Engineer: The target is a Rid family hydrolase from Providencia: MKKRWRGGIYEQTVQSLVNIEHVLREAGGDLSHVAVLRIYIKDGANSYEEQRDIAKALKEKFGDTPPASSWIIVTGLSLPEWLIEIEAHAVLD

The starting antibody Fv, numbered sequentially along each chain, is: VH: EVQLEQSGAELMKPGASVKISCKATGYTFTSYDIEWIKQRPGHSLEWIGEIDASDGDTYYNEKVKGKVTFTADASSNTAYMQLSSLTSEDSAVYYCARAKRLIDYWGQGTTLTVSS VL: DIELTQSPATLSVTPGDSVSLSCRASQSVEIYLHWYQQKSHESPRLLIKYISIRLSGIPSRFSGSGSGTDFTLSINSVETEDFGVYFCQQQYSDVLTFGGGTKLDIK

Computed backbone of the complex, before any changes:
Amino acid sequence: MKKRWRGGIYEQTVQSLVNIEHVLREAGGDLSHVAVLRIYIKDGANSYEEQRDIAKALKEKFGDTPPASSWIIVTGLSLPEWLIEIEAHAVLD
Amino acid sequence: EVQLEQSGAELMKPGASVKISCKATGYTFTSYDIEWIKQRPGHSLEWIGEIDASDGDTYYNEKVKGKVTFTADASSNTAYMQLSSLTSEDSAVYYCARAKRLIDYWGQGTTLTVSS
Amino acid sequence: DIELTQSPATLSVTPGDSVSLSCRASQSVEIYLHWYQQKSHESPRLLIKYISIRLSGIPSRFSGSGSGTDFTLSINSVETEDFGVYFCQQQYSDVLTFGGGTKLDIK
């Protein structure tokens, strides 16, 4: 049987944002409280098409005005299958 | 404009075979999978399986193993589903749909009626 | 196979009412939960992908929420064009499955 569903950078970005949203909800907030993002992209997963996919997911989750973000190309991430990691800084209260 | 145009309604007798076509326009056919979905009246949608339009690789739901065969013809941008040994349980509307990890566009459906 | 259980089976409402449609998965599907709308005599239309992301052109009165195994489609202020059947669908496993559907009817 062929496995047909593979998580590309779009899906990993969506998953990262869903995880951040979950943590924020546990603290009484939501994505609107995010002030800044740091986006770490594995080298080799940063083509123009892939950068458009990241931006698409950000716009879909944050709307027309996503928070300020830094996009950083790194040689690798903690696990070899990871293409992206997202760190969020939020201001609650 | 993405479109999936399916062949017309079929009236068949038990034991026969039928081939339903799905012609794609408005996108690069070989860049997407084609999914096939069955819907009986008053029932939910049932996924039959898929074909990779680039290489013809297929994956079938175990529930339809031996009943269904998928093919794809990249020169005509057309996918096909053949159903064999028809029974009344095969009476349904059949959809093709485009997917690249996610099903996003559906054909109009092909109604198959199997009656004695 | 991952089973998706939708409730209620039918929901009768007056235009202007707000409603919530439930979809429960037999195991976690992570973010791989999508919603389709099927109006009478039409093919399904993708409404919401990955739990909560509306497709372009889908009115903001539609929203999706949930996580893991428990998901909700909400419609704030139902309009007459919204009547039809709503299906959830998972793509977490190699075998795709749909919920049984919730029919949204006029009261």

Analyst: All structures and binding effects here are computed, not measured.

Engineer: Determine whether predicted binding rises after heavy S31D and Y59Q. Heavy S31 has no stable contact, while heavy Y59 rests against target M1.

Analyst: Yes, it rises, and this design becomes the reference. Neither new residue holds a contact, but the pose shifts: heavy K100 engages target W5, heavy R101 meets target Y10, and light Y50 loses its hydrogen bond to target E11. The benefit may come from this repositioning.

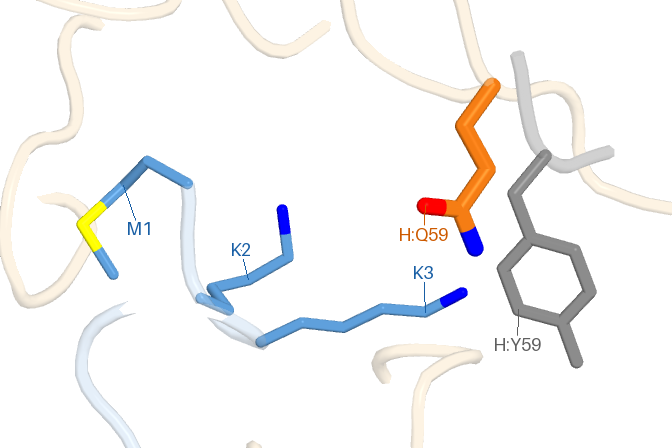
Heavy Y59Q, with the old side chain gray, the new one orange, and target M1, K2 and K3 blue. Throughout, dashed lines are the polar contacts of just the one model drawn; the text follows the consensus of the predictions, so the two can differ.

Engineer: Do heavy D33Y and light D94E make the binder stickier? Heavy D33 grazes target M1 and K2, and light D94 grazes target K3.

Analyst: No, it is predicted to be about equally sticky, so the reference stays. In a shifted pose, the tyrosine meets target R4 and the glutamate target M1 and K3. Salt bridges to target R4 appear, but heavy K100 and R101 stop packing against target W5, perhaps cancelling the gains.

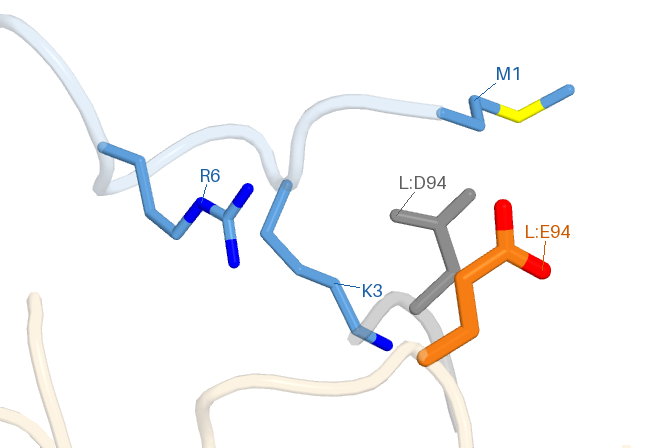
Light D94E with target M1, K3 and R6.

Engineer: Is the design with heavy L102V and light Y32R stronger or weaker than the reference? Heavy L102 has no lasting contact. Light Y32 lies against target R6 and E11 and hydrogen-bonds to the target G7 backbone.

Analyst: Stronger in the prediction, so both are kept. Heavy V102 only brushes target M1. Light R32 replaces heavy R101 as the salt-bridge partner of target E11, and light Y50 regains its hydrogen bond there. That pairing plausibly outweighs the arginine's closeness to positively charged target R6.

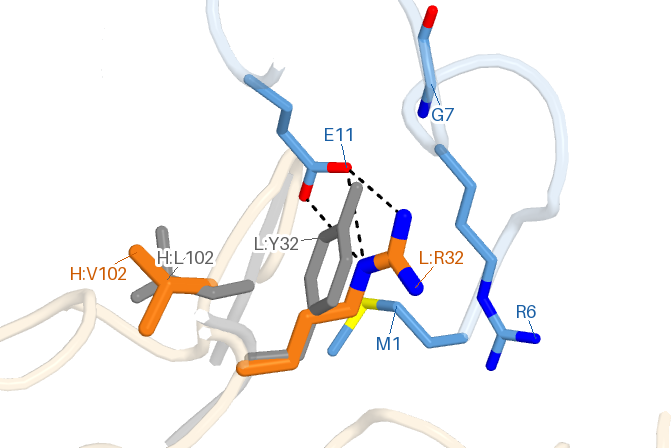
Light Y32R and heavy L102V with target M1, R6, G7 and E11.

Engineer: Are heavy K100Y and I103H likely to make it stickier? Heavy K100 touches target W5 and hydrogen-bonds to it through its own backbone. Heavy I103 skims target M1.

Analyst: No, predicted binding is about unchanged, and neither is kept. The tyrosine contacts target W5 without that hydrogen bond, and the histidine has no stable partner. Heavy D33 and E50 gain salt bridges to target K3 while bridges to target R4 and R6 disappear, possibly an even trade.

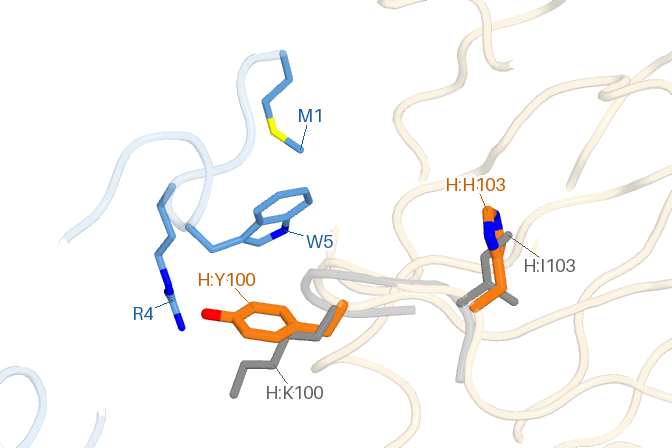
Heavy K100Y and I103H with target M1, R4 and W5.

Engineer: Would heavy D31S with light Y50G be a step backward? Heavy D31 grazes target R4 and W5. Light Y50 sits against target Y10, E11 and V14 and hydrogen-bonds to that glutamate.

Analyst: Yes, predicted binding worsens greatly, and the reference stands. No reliable pose emerges. Glycine removes both the ring and the hydroxyl facing the target helix, a likelier cause than the heavy-chain reversion.

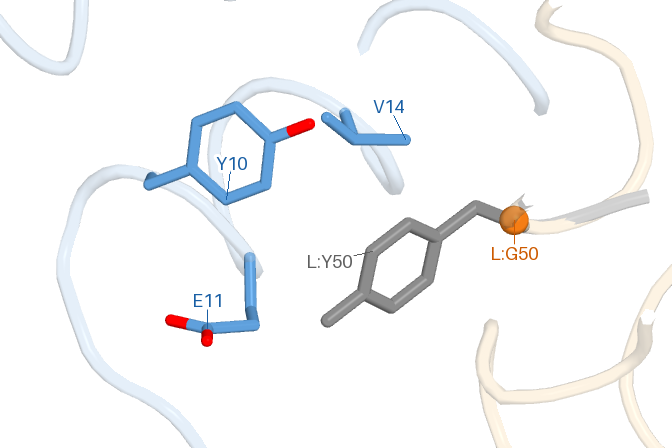
Light Y50G with target Y10, E11 and V14.

Engineer: Determine whether binding rises after heavy K100L and light I53W. Heavy K100 engages target W5, and light I53 nestles against target V14, E60 and K61.

Analyst: No, it is predicted to fall sharply, so both are dropped. The leucine keeps only the backbone hydrogen bond to target W5. The tryptophan adds target L17 and V18 to the isoleucine's contacts, but the pose shifts. Its bulk may displace the binder, and lost packing on target W5 may also matter.

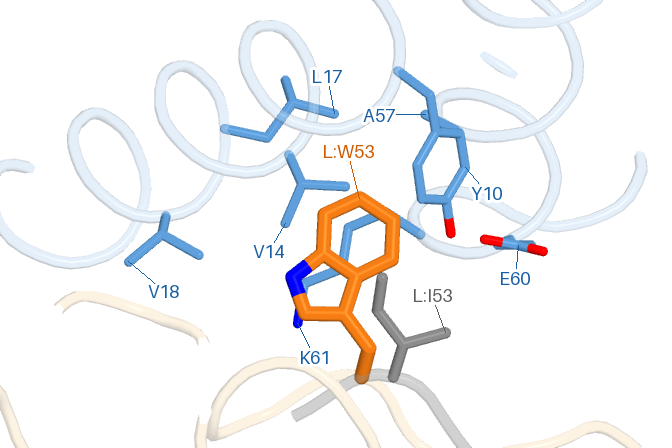
Light I53W with target Y10, V14, L17, V18, E60 and K61.

Engineer: Do heavy E35M and light I31R make it stickier? Heavy E35 hardly reaches target M1, while light I31 covers target V14, Q15 and V18.

Analyst: No, it is modelled as far less sticky, and neither is kept. The pose is too uncertain to read, but a long, charged arginine probably suits this valine-rich helix face poorly. The methionine could contribute too.

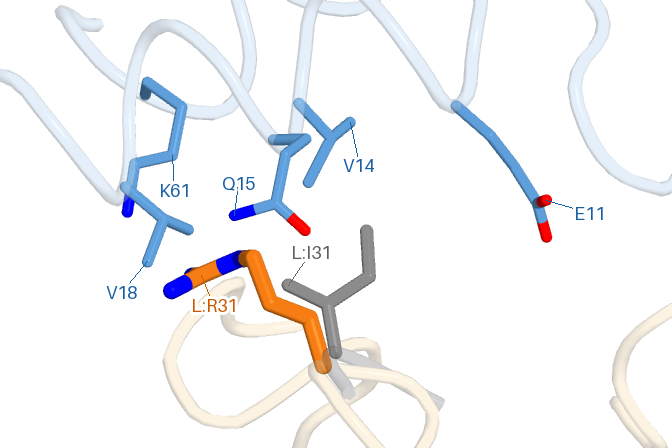
Light I31R laid onto the earlier design's pose, with target E11, V14, Q15, V18 and K61.

Engineer: Is the design with light Y50G and Q91G stronger or weaker? Light Y50 contacts target Y10, E11 and V14, and the light Q91 backbone hydrogen-bonds to target R6.

Analyst: Much weaker by prediction, with no dependable pose, so the reference holds. Both designs containing light Y50G fare badly, which points to the tyrosine's importance, although neither changes it alone.

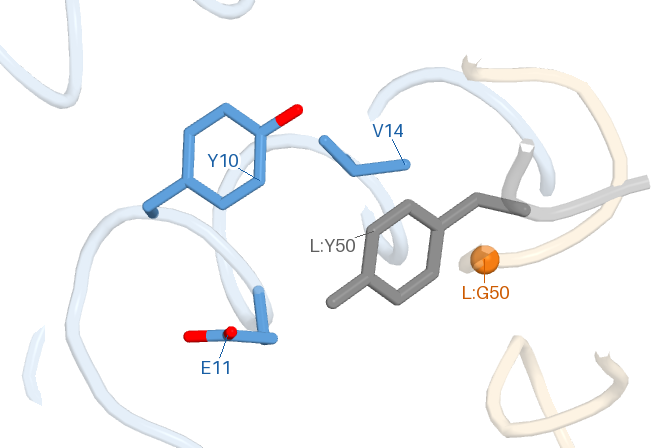
Light Y50G with target Y10, E11 and V14.

Engineer: Are heavy E50V and light I53K likely to make it stickier? Heavy E50 touches target M1 and hydrogen-bonds to its backbone. Light I53 contacts target V14, E60 and K61.

Analyst: No, it is expected to be far less sticky, and both are discarded. There is no trustworthy pose. Valine cannot make the glutamate's side-chain hydrogen bond, and lysine would put positive charge beside target V14 and K61, so either could be responsible.

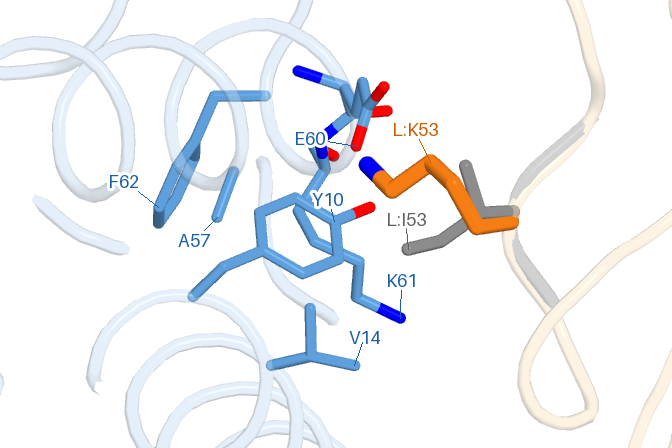
Light I53K laid onto the earlier design's pose, with target Y10, V14, E60 and K61.

Engineer: Would heavy K100Y with light Y92H be a step backward? Heavy K100 engages target W5, and the light Y92 backbone hydrogen-bonds to target R6.

Analyst: No, it is a predicted step forward and the new reference. Heavy Y100 rests on target W5, and light H92 keeps the backbone bond. Heavy D33 and E50 again pair with target K3 as bridges to target R4 and R6 are lost. Since heavy K100Y with I103H makes no headway, either light H92 helps or heavy H103 masks a benefit. The contacts do not settle which.

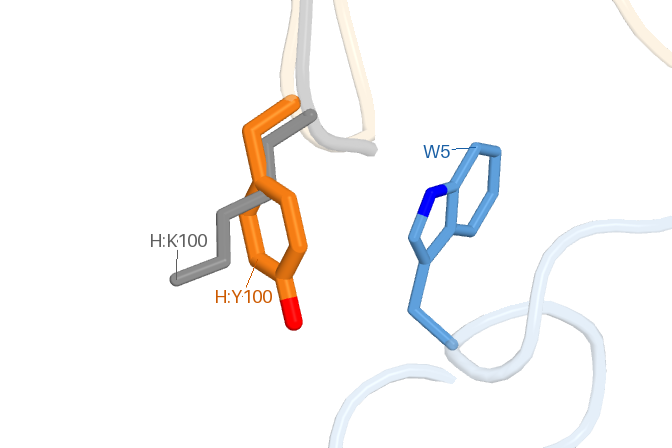
Heavy K100Y with target W5.

Engineer: Determine whether binding rises after heavy R101M and light R32K. Heavy R101 lies against target W5 and Y10 and salt-bridges to target D53. Light R32 touches target R6 and pairs with target E11.

Analyst: No, computed binding falls steeply, and the reference stays. The methionine contacts target K3, R6, G7 and Y10, while the lysine scarcely reaches target E11. The pose shifts, losing the bridges to target K3 and heavy Y100's packing on target W5. Losing both arginines' salt bridges probably contributes, and lysine's charge does not preserve the pairing here.

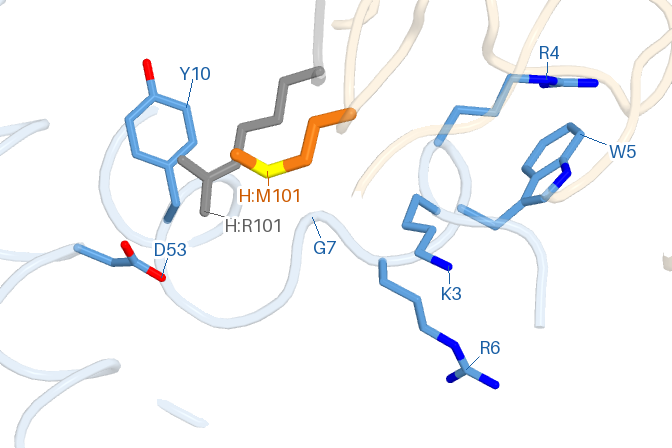
Heavy R101M with target K3, W5, R6, G7, Y10 and D53.

Engineer: Do light R32Y and Q91N make it stickier? Light R32 salt-bridges to target E11, and the light Q91 backbone bonds to target R6.

Analyst: No, far less sticky in the prediction, so neither is adopted. The asparagine keeps the backbone bond. The tyrosine touches target W5 and E11 and bonds to the target G7 backbone. Heavy R101 picks up the bridge to target E11, and contacts with target R6 appear, but these seem not to make up for light R32.

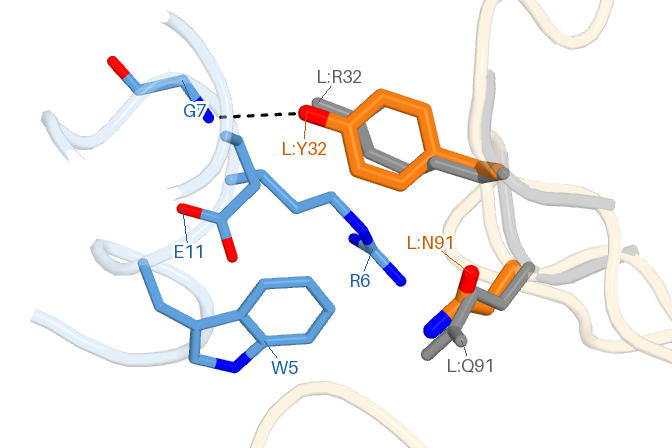
Light R32Y and Q91N with target W5, R6, G7 and E11.

Engineer: Is the design with heavy D33N and light I31M stronger or weaker? Heavy D33 salt-bridges to target K3, and light I31 rests on target V14 and Q15.

Analyst: Weaker, as modelled, and the reference stands. The neutral asparagine loses the bridge and just brushes target M1 and K2. The methionine contacts target E11 and Q15 but leaves target V14. Losing either the charge pair or the hydrophobic contact could explain the decline.

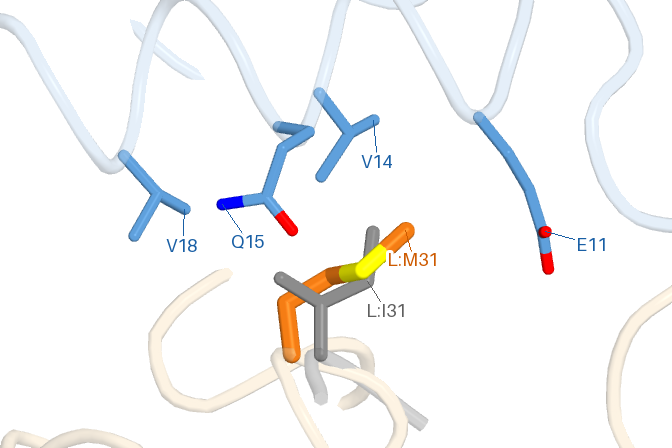
Light I31M with target E11, V14, Q15 and V18.

Engineer: Are light S52G and Q91N likely to make it stickier? Light S52 hydrogen-bonds to target K61, and the light Q91 backbone to target R6.

Analyst: Yes, it is predicted to be stickier and becomes the reference. The glycine loses its contact and the asparagine keeps the backbone bond, so the contacts do not explain the gain. The result does suggest that light R32Y drives the large loss in the earlier design containing light Q91N.

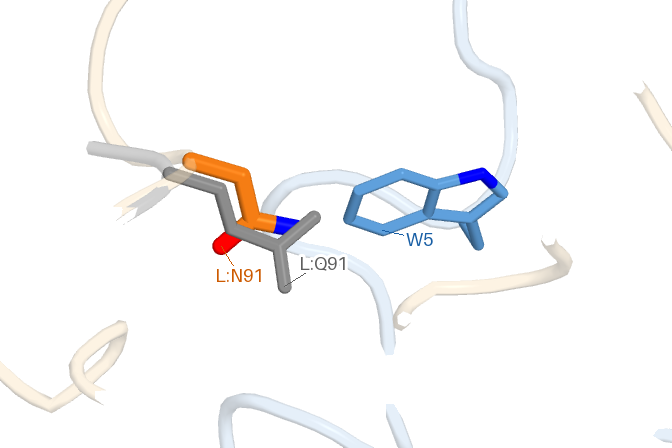
Light Q91N with target W5.

Engineer: Would heavy D52L with R101S be a step backward? Heavy D52 now has no stable partner, while heavy R101 contacts target W5, Y10 and D53.

Analyst: Yes, predicted binding worsens, and both are dropped. The leucine grazes target K3. The serine still touches target W5 but loses target Y10 and the bridge to target D53, suggesting that arginine's length and charge matter.

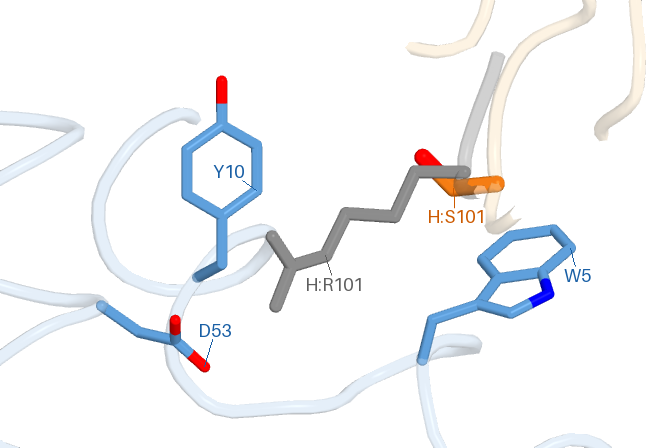
Heavy R101S with target W5, Y10 and D53.

Engineer: Determine whether binding rises after heavy Q59A and light L55I. Neither old residue consistently touches the target.

Analyst: No, predicted binding stays flat, and the reference is unchanged. The replacements make no lasting contact either, which probably explains it.

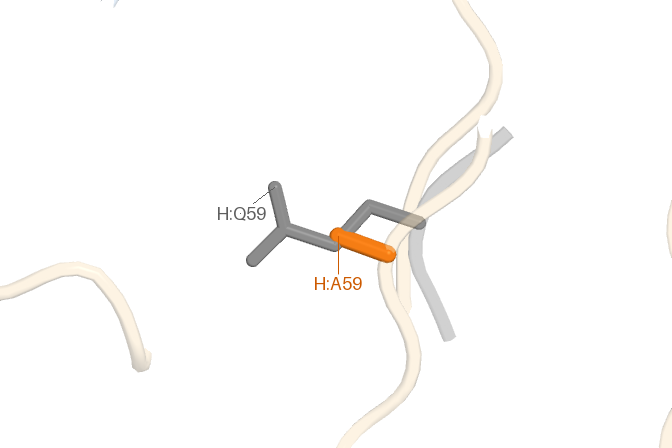
Heavy Q59A, with no target residue close enough to draw.

Engineer: Do heavy S54G and D55S make it stickier? Neither old residue has a stable target contact.

Analyst: No, it is computed to be about equally sticky, so neither is kept. The new residues also lack steady contacts, so this part of the loop seems to contribute little.

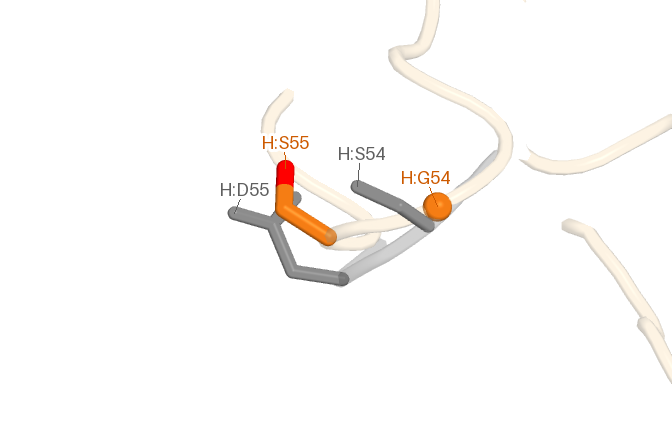
Heavy S54G and D55S, with no target residue close enough to draw.

Engineer: Which design is best overall?

Analyst: The one carrying heavy S31D, Y59Q, K100Y and L102V with light Y32R, S52G, Q91N and Y92H. It is predicted to bind far better than the start, with a confidently modelled interface: VH: EVQLEQSGAELMKPGASVKISCKATGYTFTDYDIEWIKQRPGHSLEWIGEIDASDGDTQYNEKVKGKVTFTADASSNTAYMQLSSLTSEDSAVYYCARAYRVIDYWGQGTTLTVSS VL: DIELTQSPATLSVTPGDSVSLSCRASQSVEIRLHWYQQKSHESPRLLIKYIGIRLSGIPSRFSGSGSGTDFTLSINSVETEDFGVYFCQQNHSDVLTFGGGTKLDIK

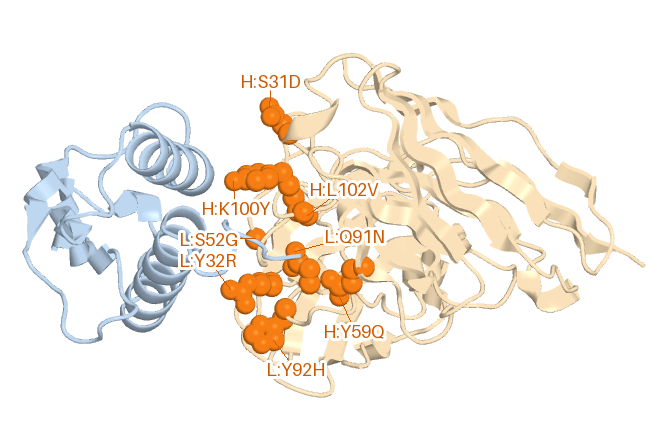
The whole final complex, with the target pale blue, the binder pale orange, and side chains that differ from the start as orange spheres.

Engineer: What does this target want from a binder?

Analyst: On the target's helices, the predictions favor arginine at light 32 to pair with target E11, tyrosine at light 50 against target Y10, E11 and V14, and isoleucines at light 31 and 53 around target V14. Light K49 also bonds to target Y10 and E60, though no design varies it.

Around the target's N-terminal loop, they favor acidic residues at heavy 33 and 50 for target K3, and a side chain at heavy 100, such as tyrosine, that lies against target W5. Arginine at heavy 101 spans target W5, Y10 and D53, while light N91 and H92 hold target R6 through their backbones.

The predictions argue against glycine at light 50, tryptophan or lysine at light 53, arginine or methionine at light 31, neutralizing heavy 33 or 50, and replacing light R32 or heavy R101. Because the substitutions come in pairs, each of these preferences is an inference.